Researcher: The target is a TPR repeat family protein from Rickettsia felis, possibly just one domain of it. The site combines a greasy N-terminal helix, the loop after it, and neighbouring helices with both nonpolar and charged side chains.

The target sequence is: MIKYLRFLFAAFLSIIAPISKAEINSNTVSYIDYVDEANKLYKSGQYSLALEAVNKAIHLDSDNSLLYNLKGIILCRSDHANLGLEAFNKAIELNPNDLSFYSNKGMALAQLGKYDLALEVINKALELDPKNSDAQRVKRLLIQKLGN

The starting design, a 90-residue minibinder, is: LSPEIEAIVDRGDPKAFFAALEAMSDDEVTEVFRQFIDKFDSEEVEELMDVLAYVLQQVMRNIDKYGVYFDYTTKFLKLLAAERARRRAQ

Structure prediction before any mutation:
């Protein structure tokens, strides 16, 4: 029924901010079980198991930049920011136009105390999209850190 | 669908929809999603899967920001994928 479908479209799209069109990954079904598992394990603080689940997802779709980005997030939260940086670099290699990877990389560099490099990465993201609120927030934090 | 959910759909209130889901158990949310799926033909299942895959890709960029919406998105998408597989096997 059109009313139910239209409602669900509006409801779920309202979760995300209005942004430019993004590419849809046709392999989403192949890895969704492992991504769901990784998210649940991540939220319960079981980071080693969450990484195992993400690596299984990557095995199913090894060219998916979002899976390496997810891996990087989990690694940074588990105090492995150096490995997180490697995962974000892989995500950028696979999709250099996704600005969220640069914001995440900047945060990983900041976690490692590499504030000048972090600012360089964030400025690149802002050069491509000056209105990106996540990158603006990270830049303000980095400038505050460098001013100390 | 319950009269509450039907009313939410009729007035187009996404905020009330997610608030209602938050008040439900995991099994109750699953049942609501199954009831929506039962209303859809195979083309509508495919269209909803495309939108939910897009939403999942967005929330995967920052999983700390989206919390429970990540869970709703993956649950619905998994149920849709299972239903699609069931229909293709017939």
């Amino acid at each position: 029924m059109i009313k139910y479908l239209r409602f669900l479209f509006a409801a779920f799209l309202s979760i995300i901010a209005p942004i430019s069109k993004a590419e849809i990954n046709s392999n989403t079904v192949s890895y969704i079980d492992y991504v769901d598992e990784a998210n649940k394990l991540y939220k319960s603080g079981q980071y080693s198991l969450a990484l195992e689940a993400v690596n299984k997802a990557i095995h199913l779709d090894s060219d998916n930049s979002l899976l390496y980005n997810l891996k990087g997030i989990i690694l940074c939260r588990s105090d492995h920011a150096n490995l997180g940086l490697e995962a974000f670099n892989k995500a950028i290699e696979l999709n250099p136009n996704d600005l969220s990877f640069y914001s995440n990389k900047g945060m990983a560099l900041a976690q490692l105390g590499k504030y000048d490099l972090a600012l360089e990465v964030i400025n690149k993201a802002l050069e491509l999209d000056p209105k990106n609120s996540d990158a603006q927030r990270v830049k303000r934090l980095l400038i505050q850190k460098l001013g100390n | 669908l319950s009269p509450e959910i039907e009313a939410i759909v009729d007035r187009g209130d996404p905020k009330a929809f997610f608030a209602a889901l938050e008040a439900m158990s995991d099994d109750e949310v699953t049942e609501v999603f199954r009831q929506f799926i039962d209303k859809f033909d195979s083309e509508e299942v495919e269209e909803l899967m495309d939108v939910l895959a897009y939403v999942l890709q967005q929330v995967m960029r920052n999983i700390d920001k989206y919390g429970v919406y990540f869970d709703y998105t993956t649950k619905f998408l998994k149920l849709l994928a299972a239903e699609r597989a069931r229909r293709r096997a017939q």

Modeller: All the structures and binding outcomes here are computed, and none is measured. Each step mutates the reference, meaning the best binder so far, and is compared with it.

Researcher: What happens with Leu52Ile in helix 4 and Tyr72Arg in helix 5?

Modeller: Predicted affinity falls sharply. Both original residues rest against target Phe12, and the mutant has no reliable pose. A charge beside that ring or altered branching could spoil the packing, but the two cannot be separated.

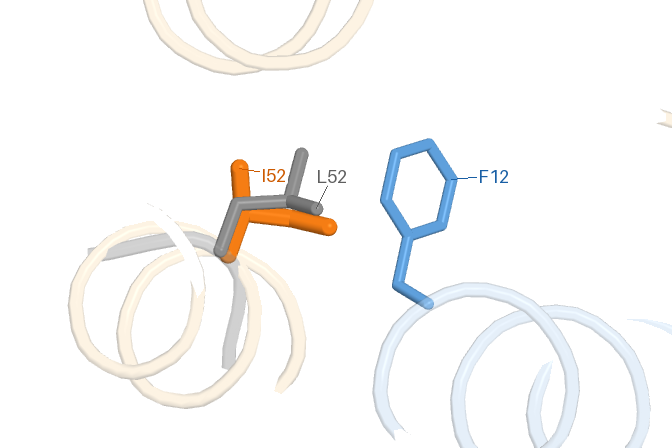
Leu52Ile beside target Phe12, with the old side chain gray, the new one orange and the target blue. Throughout, dashed lines are the polar contacts of just the one model drawn; the discussion ignores those that don't recur across predictions.

Researcher: And Leu77Gln alone, in helix 5?

Modeller: It ranks worse. Leu77 lies against target Ile32, and with glutamine the binder cannot be placed confidently. A polar amide is probably a poor partner for that hydrocarbon side chain.

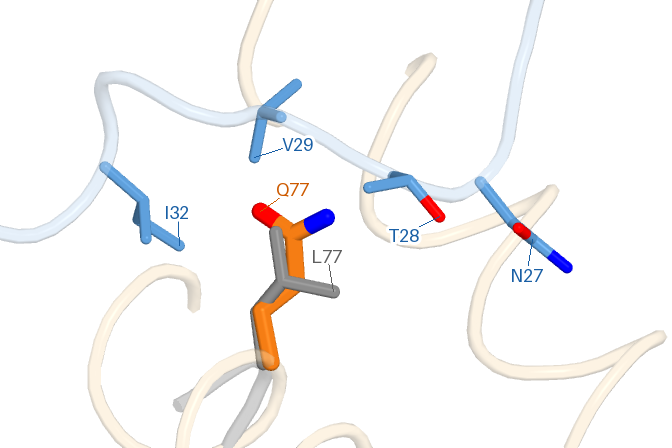
Leu77Gln with target Asn27, Thr28, Val29 and Ile32.

Researcher: What about Leu1Ile at the N-terminus, Phe18Trp in helix 2 and Arg84Leu in helix 5?

Modeller: The set is predicted to be neutral, so the reference stays. Ile1 still meets target Tyr4, while Leu84 has no stable partner. Trp18 keeps the contacts with target Ala11, Phe12 and Ile15 and adds a hydrogen bond to the Ala11 backbone. Binder Tyr72 loses target Phe12, which may offset that gain.

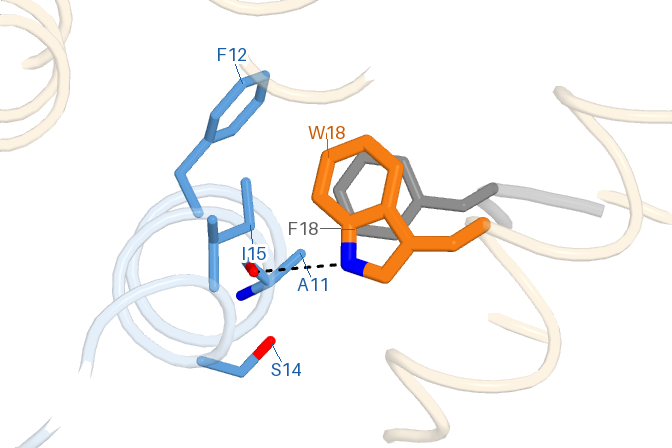
Phe18Trp with target Ala11, Phe12 and Ile15.

Researcher: How does Glu44Asp, in helix 4, fare?

Modeller: Predicted affinity rises, making this the reference. Either acid touches target Leu5, and binder Val9 gains contact with target Lys3. The same charge on a shorter side chain may fit more easily, though the contacts give no clear explanation.

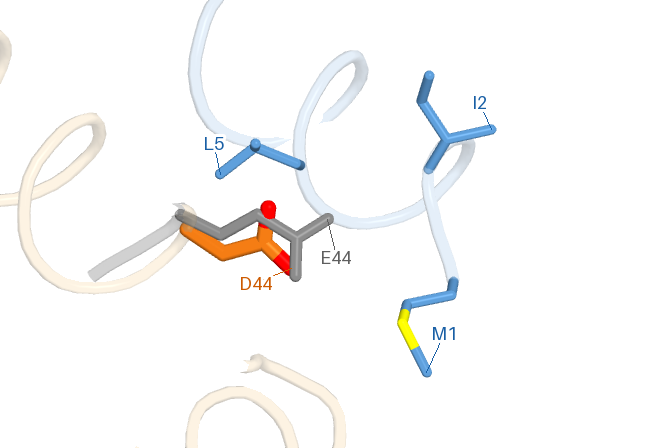
Glu44Asp near target Met1, Ile2 and Leu5.

Researcher: Next come Glu47Tyr and Val51Ile in helix 4, Ile63Phe in the following loop, and Tyr72Phe.

Modeller: That design is far inferior by the score, and its pose is uncertain. In the reference, Val51 meets target Phe9 and Leu13, and Ile63 nestles among target Tyr42, Leu70 and Ile73. Larger residues could crowd either patch, but no single mutation can be blamed.

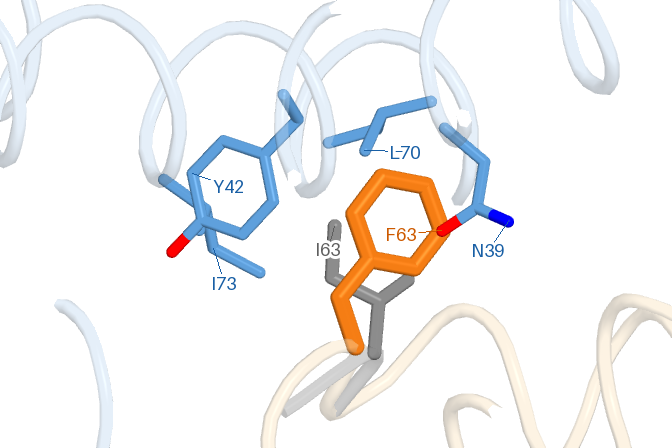
Ile63Phe among target Asn39, Tyr42, Leu70 and Ile73.

Researcher: What of Phe40Leu in a loop, Ala53Ser in helix 4, and Val68Lys and Ala81His in helix 5?

Modeller: The modelled interaction gets stronger, and all four carry forward. Leu40 keeps target Leu5 while trading Tyr4 and Leu8 for Ile2. Ser53 brings a hydroxyl that hydrogen-bonds to target Thr28, and His81 reaches target Val29, where alanine had no steady contact. Lys68, like the valine, only grazes target Lys43. The new contacts plausibly help, but the credit belongs to the group.

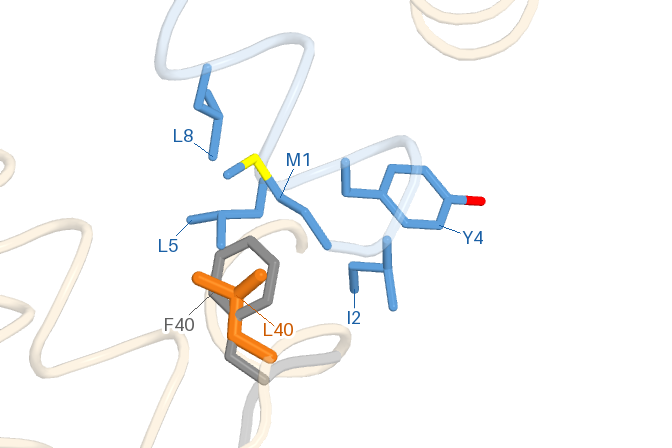
Phe40Leu with target Ile2, Tyr4, Leu5 and Leu8.

Researcher: What does Leu77Phe do?

Modeller: It is predicted to be strongly deleterious. The ring keeps target Ile32 and extends to Thr28, which loses its hydrogen bond from binder Ser53. Taken with the glutamine result, this suggests the position needs leucine's size and shape as well as its nonpolar character.

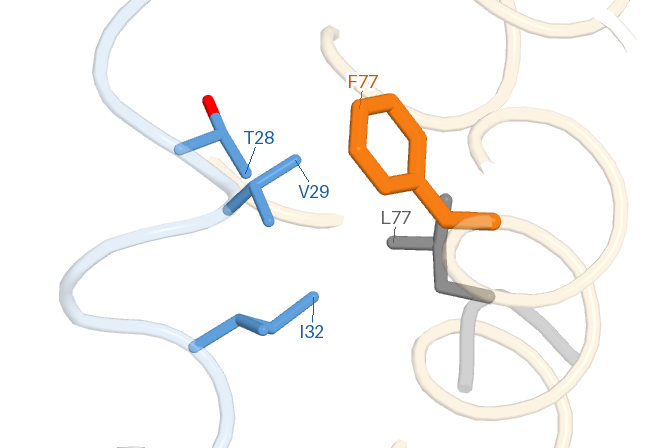
Leu77Phe beside target Thr28, Val29 and Ile32.

Researcher: And Leu1Phe together with Val59Met in helix 4?

Modeller: This pair ranks better and becomes the reference. Phe1 retains target Tyr4, now pairing two aromatic side chains. Val59 hardly reached target Ile15 and Ile16, whereas the longer methionine settles against Ile15. Either change could improve the nonpolar packing.

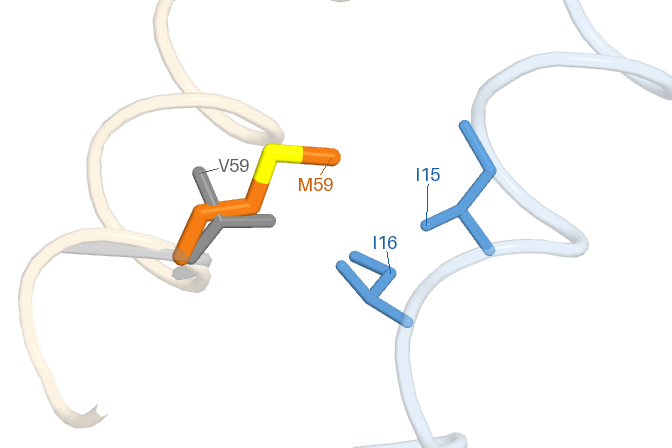
Val59Met beside target Ile15 and Ile16.

Researcher: Suppose Lys39Arg in helix 3 comes with Glu47Lys and Asp50Ser in helix 4, plus Leu77Met.

Modeller: Predicted affinity falls steeply. Arg39 keeps target Tyr4, Lys47 leans on target Leu5, Ser50 hydrogen-bonds to target Ser26, and Met77 touches target Val29 as well as Ile32. These contacts don't explain the drop. Earlier steps make replacing Leu77 a suspect, without isolating it here.

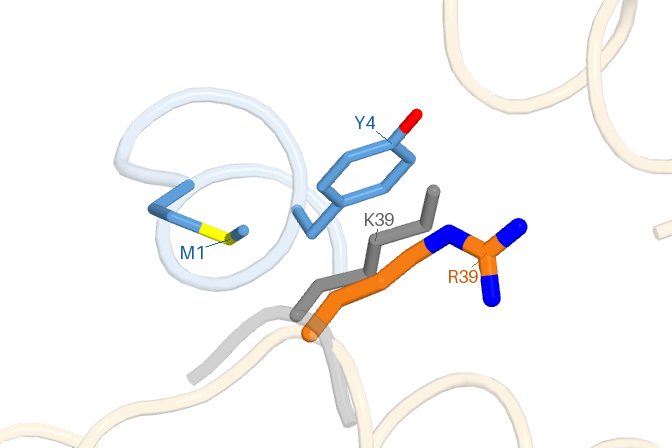
Lys39Arg near target Met1 and Tyr4.

Researcher: How about Gly67Asn in the loop, with Tyr72His, Phe76Asn and His81Tyr in helix 5?

Modeller: The design ranks far worse, and it sits differently on the target. Phe76 had covered target Leu8 and Phe12, while Asn76 bonds to the backbone of target Ser14. His72 bonds to the backbone of target Ile16 and Ala17. These polar contacts apparently cannot make up for the original hydrophobic fit.

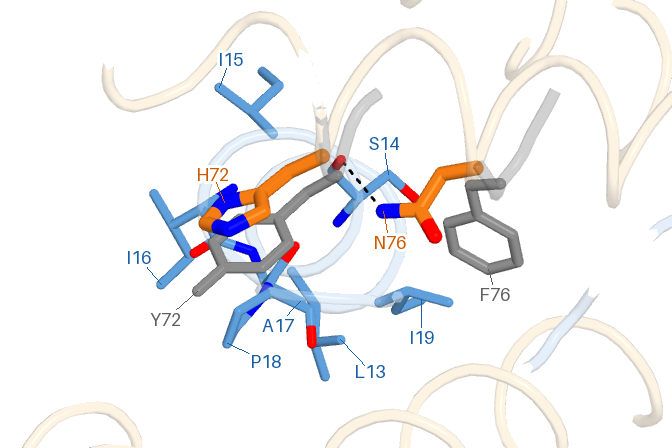
Tyr72His and Phe76Asn with the target stretch from Leu13 to Ile19.

Researcher: What comes of Ser53Gln and Gln57Glu in helix 4, along with Tyr72Phe?

Modeller: The modelled interaction gets much weaker. Position 53 leaves target Ser26 and Thr28 for a hydrogen bond to Tyr31. Position 57 stays against target Leu66 but now carries a charge, which may be costly beside a nonpolar residue. Phe72, like tyrosine, only brushes target Phe12. Any of the three could contribute.

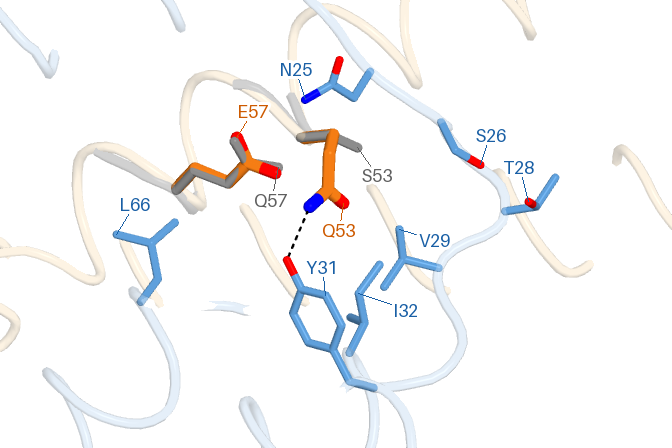
Ser53Gln and Gln57Glu with target Ser26, Thr28, Tyr31 and Leu66.

Researcher: And Leu48Phe, in helix 4?

Modeller: Predicted affinity is about unchanged, so leucine stays. The ring keeps target Leu5, Leu8 and Phe9 and adds Phe12, but binder Phe33 loses its own contact with that residue. The extra bulk seems to exchange one contact for another.

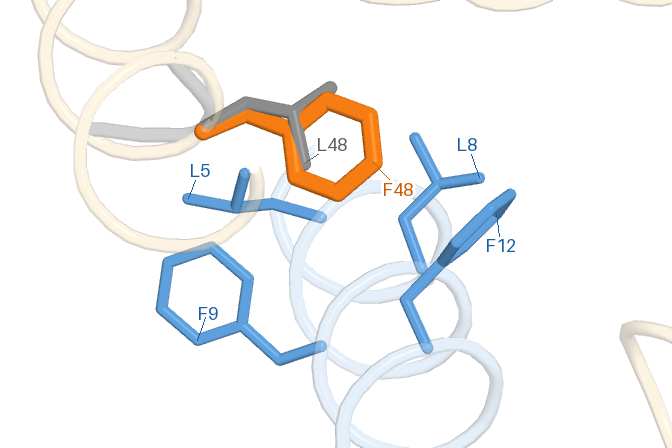
Leu48Phe among target Leu5, Leu8, Phe9 and Phe12.

Researcher: Where does Tyr66Gln, in the loop before helix 5, land?

Modeller: It is inferior by the score. Tyrosine covers target Ile15 and Ile16, while glutamine scarcely reaches Ile15. Binder Lys65 gains a salt bridge to target Asp134 but also nears the like charge of target Arg137. Losing the ring's broad surface is the likely cost.

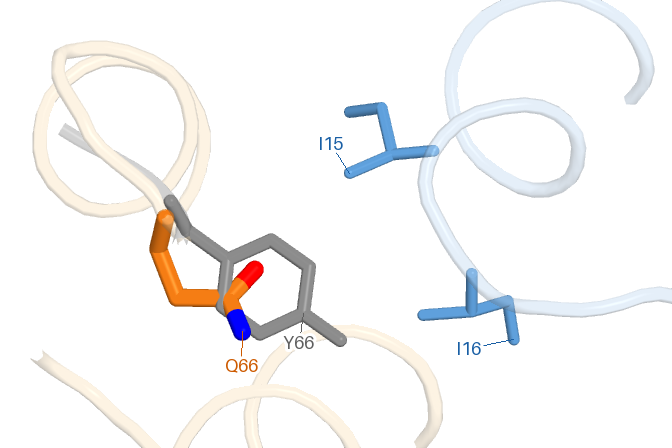
Tyr66Gln beside target Ile15 and Ile16.

Researcher: What is the effect of Leu56His in helix 4?

Modeller: Predicted affinity falls a long way. Histidine presses on target Ile32, which leucine only skimmed, and binder Thr74 loses its hydrogen bond to target Asp36. A rigid polar ring probably fits badly here and disturbs its neighbours, so a light contact need not mean spare room.

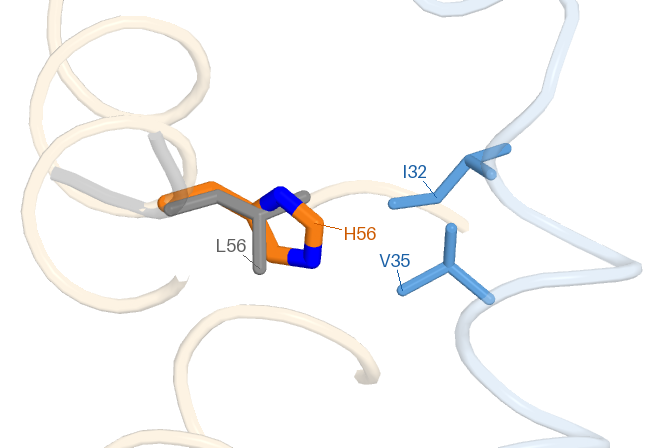
Leu56His near target Ile32 and Val35.

Researcher: Now take Lys39Arg again, with Tyr54Arg in helix 4 and Arg84His.

Modeller: Together they are predicted to be beneficial, and all three join the reference. Arg39 stays on target Tyr4, and His84 has no lasting contact. Tyr54 touched target Leu13, Ile16, Ile19 and Ile24, of which arginine keeps only Ile24, while binder Met59 gains target Ile16. The contacts don't readily explain the gain. Lys39Arg also appeared in a much poorer design, so its own effect is unknown.

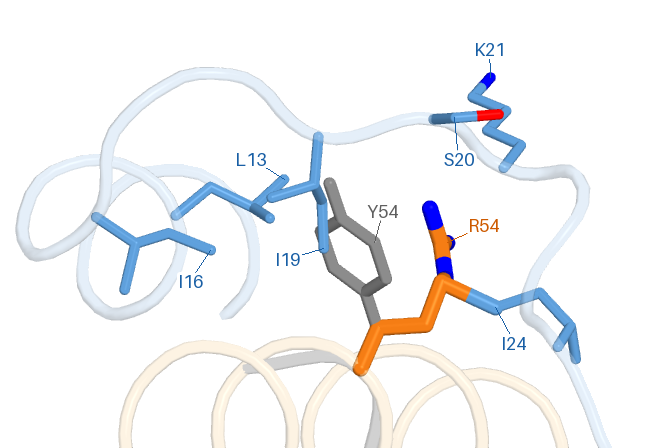
Tyr54Arg with target Leu13, Ile16, Ile19 and Ile24.

Researcher: What about Phe17His in helix 2, Phe36Thr and Arg39Ser in helix 3, and Gly67Ser?

Modeller: The modelled interaction gets weaker. His17 keeps target Phe7 and adds Ala11, but position 36 trades target Tyr4, Phe7 and Leu8 for Leu5. Binder Ser39, Phe1 and Glu6 all lose interactions with target Tyr4, and Ser67 touches target Lys43 without glycine's backbone hydrogen bond. A looser hold around target Tyr4 is a plausible cause.

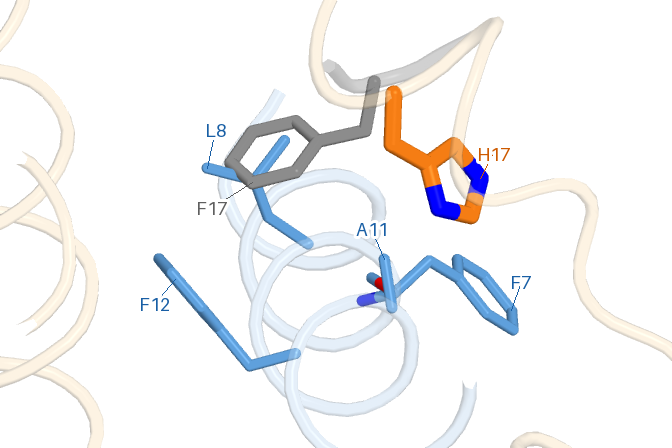
Phe17His with target Phe7, Leu8, Ala11 and Phe12.

Researcher: How do Phe36Leu and, in helix 4, Arg61Lys compare?

Modeller: They rank worse. Lys61 reproduces arginine's contacts, including the salt bridge to target Asp98. Leu36 holds target Leu8 but gives up Tyr4 and Phe7. That points to the missing ring, although a cost from lysine cannot be excluded.

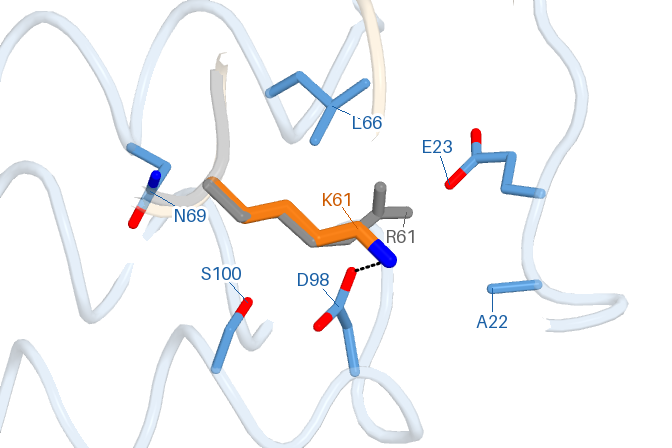
Arg61Lys with target Leu66, Asn69, Asp98 and Ser100.

Researcher: And Phe36Met and Arg39Phe, with Asn62Asp in the loop after helix 4?

Modeller: The combination is predicted to be deleterious. Met36 likewise retains only target Leu8, while Phe39 takes arginine's place against target Tyr4. Asn62 lightly touched target Ile73, whereas Asp62 puts a negative charge near target Asp134. Reduced packing and repulsion could both matter.

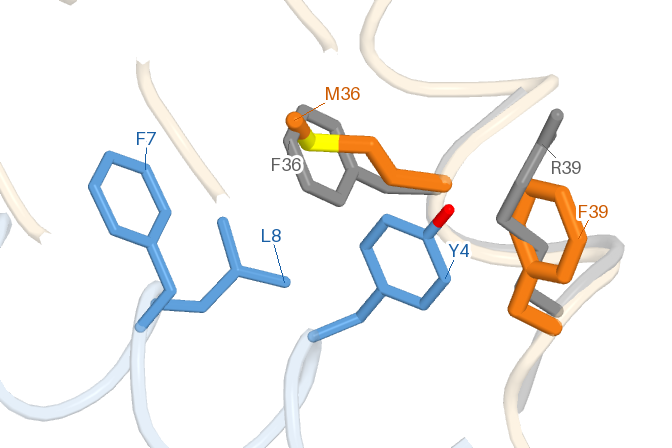
Phe36Met and Arg39Phe beside target Tyr4, Phe7 and Leu8.

Researcher: Which design comes out best overall?

Modeller: The reference formed by adding Lys39Arg, Tyr54Arg and Arg84His. It also carries Glu44Asp, Phe40Leu, Ala53Ser, Val68Lys, Ala81His, Leu1Phe and Val59Met. It ranks far better than the start, and its interface is predicted with confidence.

Its sequence is: FSPEIEAIVDRGDPKAFFAALEAMSDDEVTEVFRQFIDRLDSEDVEELMDVLSRVLQQMMRNIDKYGKYFDYTTKFLKLLHAEHARRRAQ

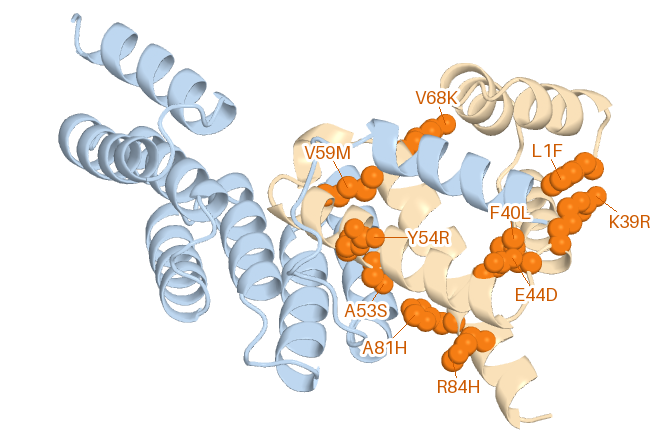
The whole final complex, with the target pale blue, the binder pale orange and side chains that differ from the start as orange spheres.

Researcher: So what does this target want from a binder?

Modeller: The predictions favor a hydrophobic, largely aromatic cradle for its N-terminal helix. Binder Phe36 covers target Tyr4, Phe7 and Leu8, and every set replacing it ranks worse. Binder Phe18, Leu52 and Phe76 surround target Phe12, while Met59 and Tyr66 cover target Ile15 and Ile16. Single mutations favor tyrosine over glutamine at binder position 66 and aspartate over glutamate at 44, while 48 accepts leucine or phenylalanine.

Against target Ile32, they favor leucine at binder positions 56 and 77, with a small Ser53 bonding to target Thr28 nearby. The best design also keeps Met60 and Ile63 packed against the neighbouring target helices. Its Arg61, Asp64 and Lys78 form salt bridges with target Asp98, Arg77 and the Asp33/Asp36 pair respectively, though no step isolates their value.

They argue against glutamine or phenylalanine at binder position 77 and histidine at 56. Less certainly, they disfavor polar replacements for the cradle's phenylalanines, and changes to binder Tyr72, which occur only in sets that rank far worse. Added contacts alone are a poor guide, since several designs gain them while predicted affinity falls.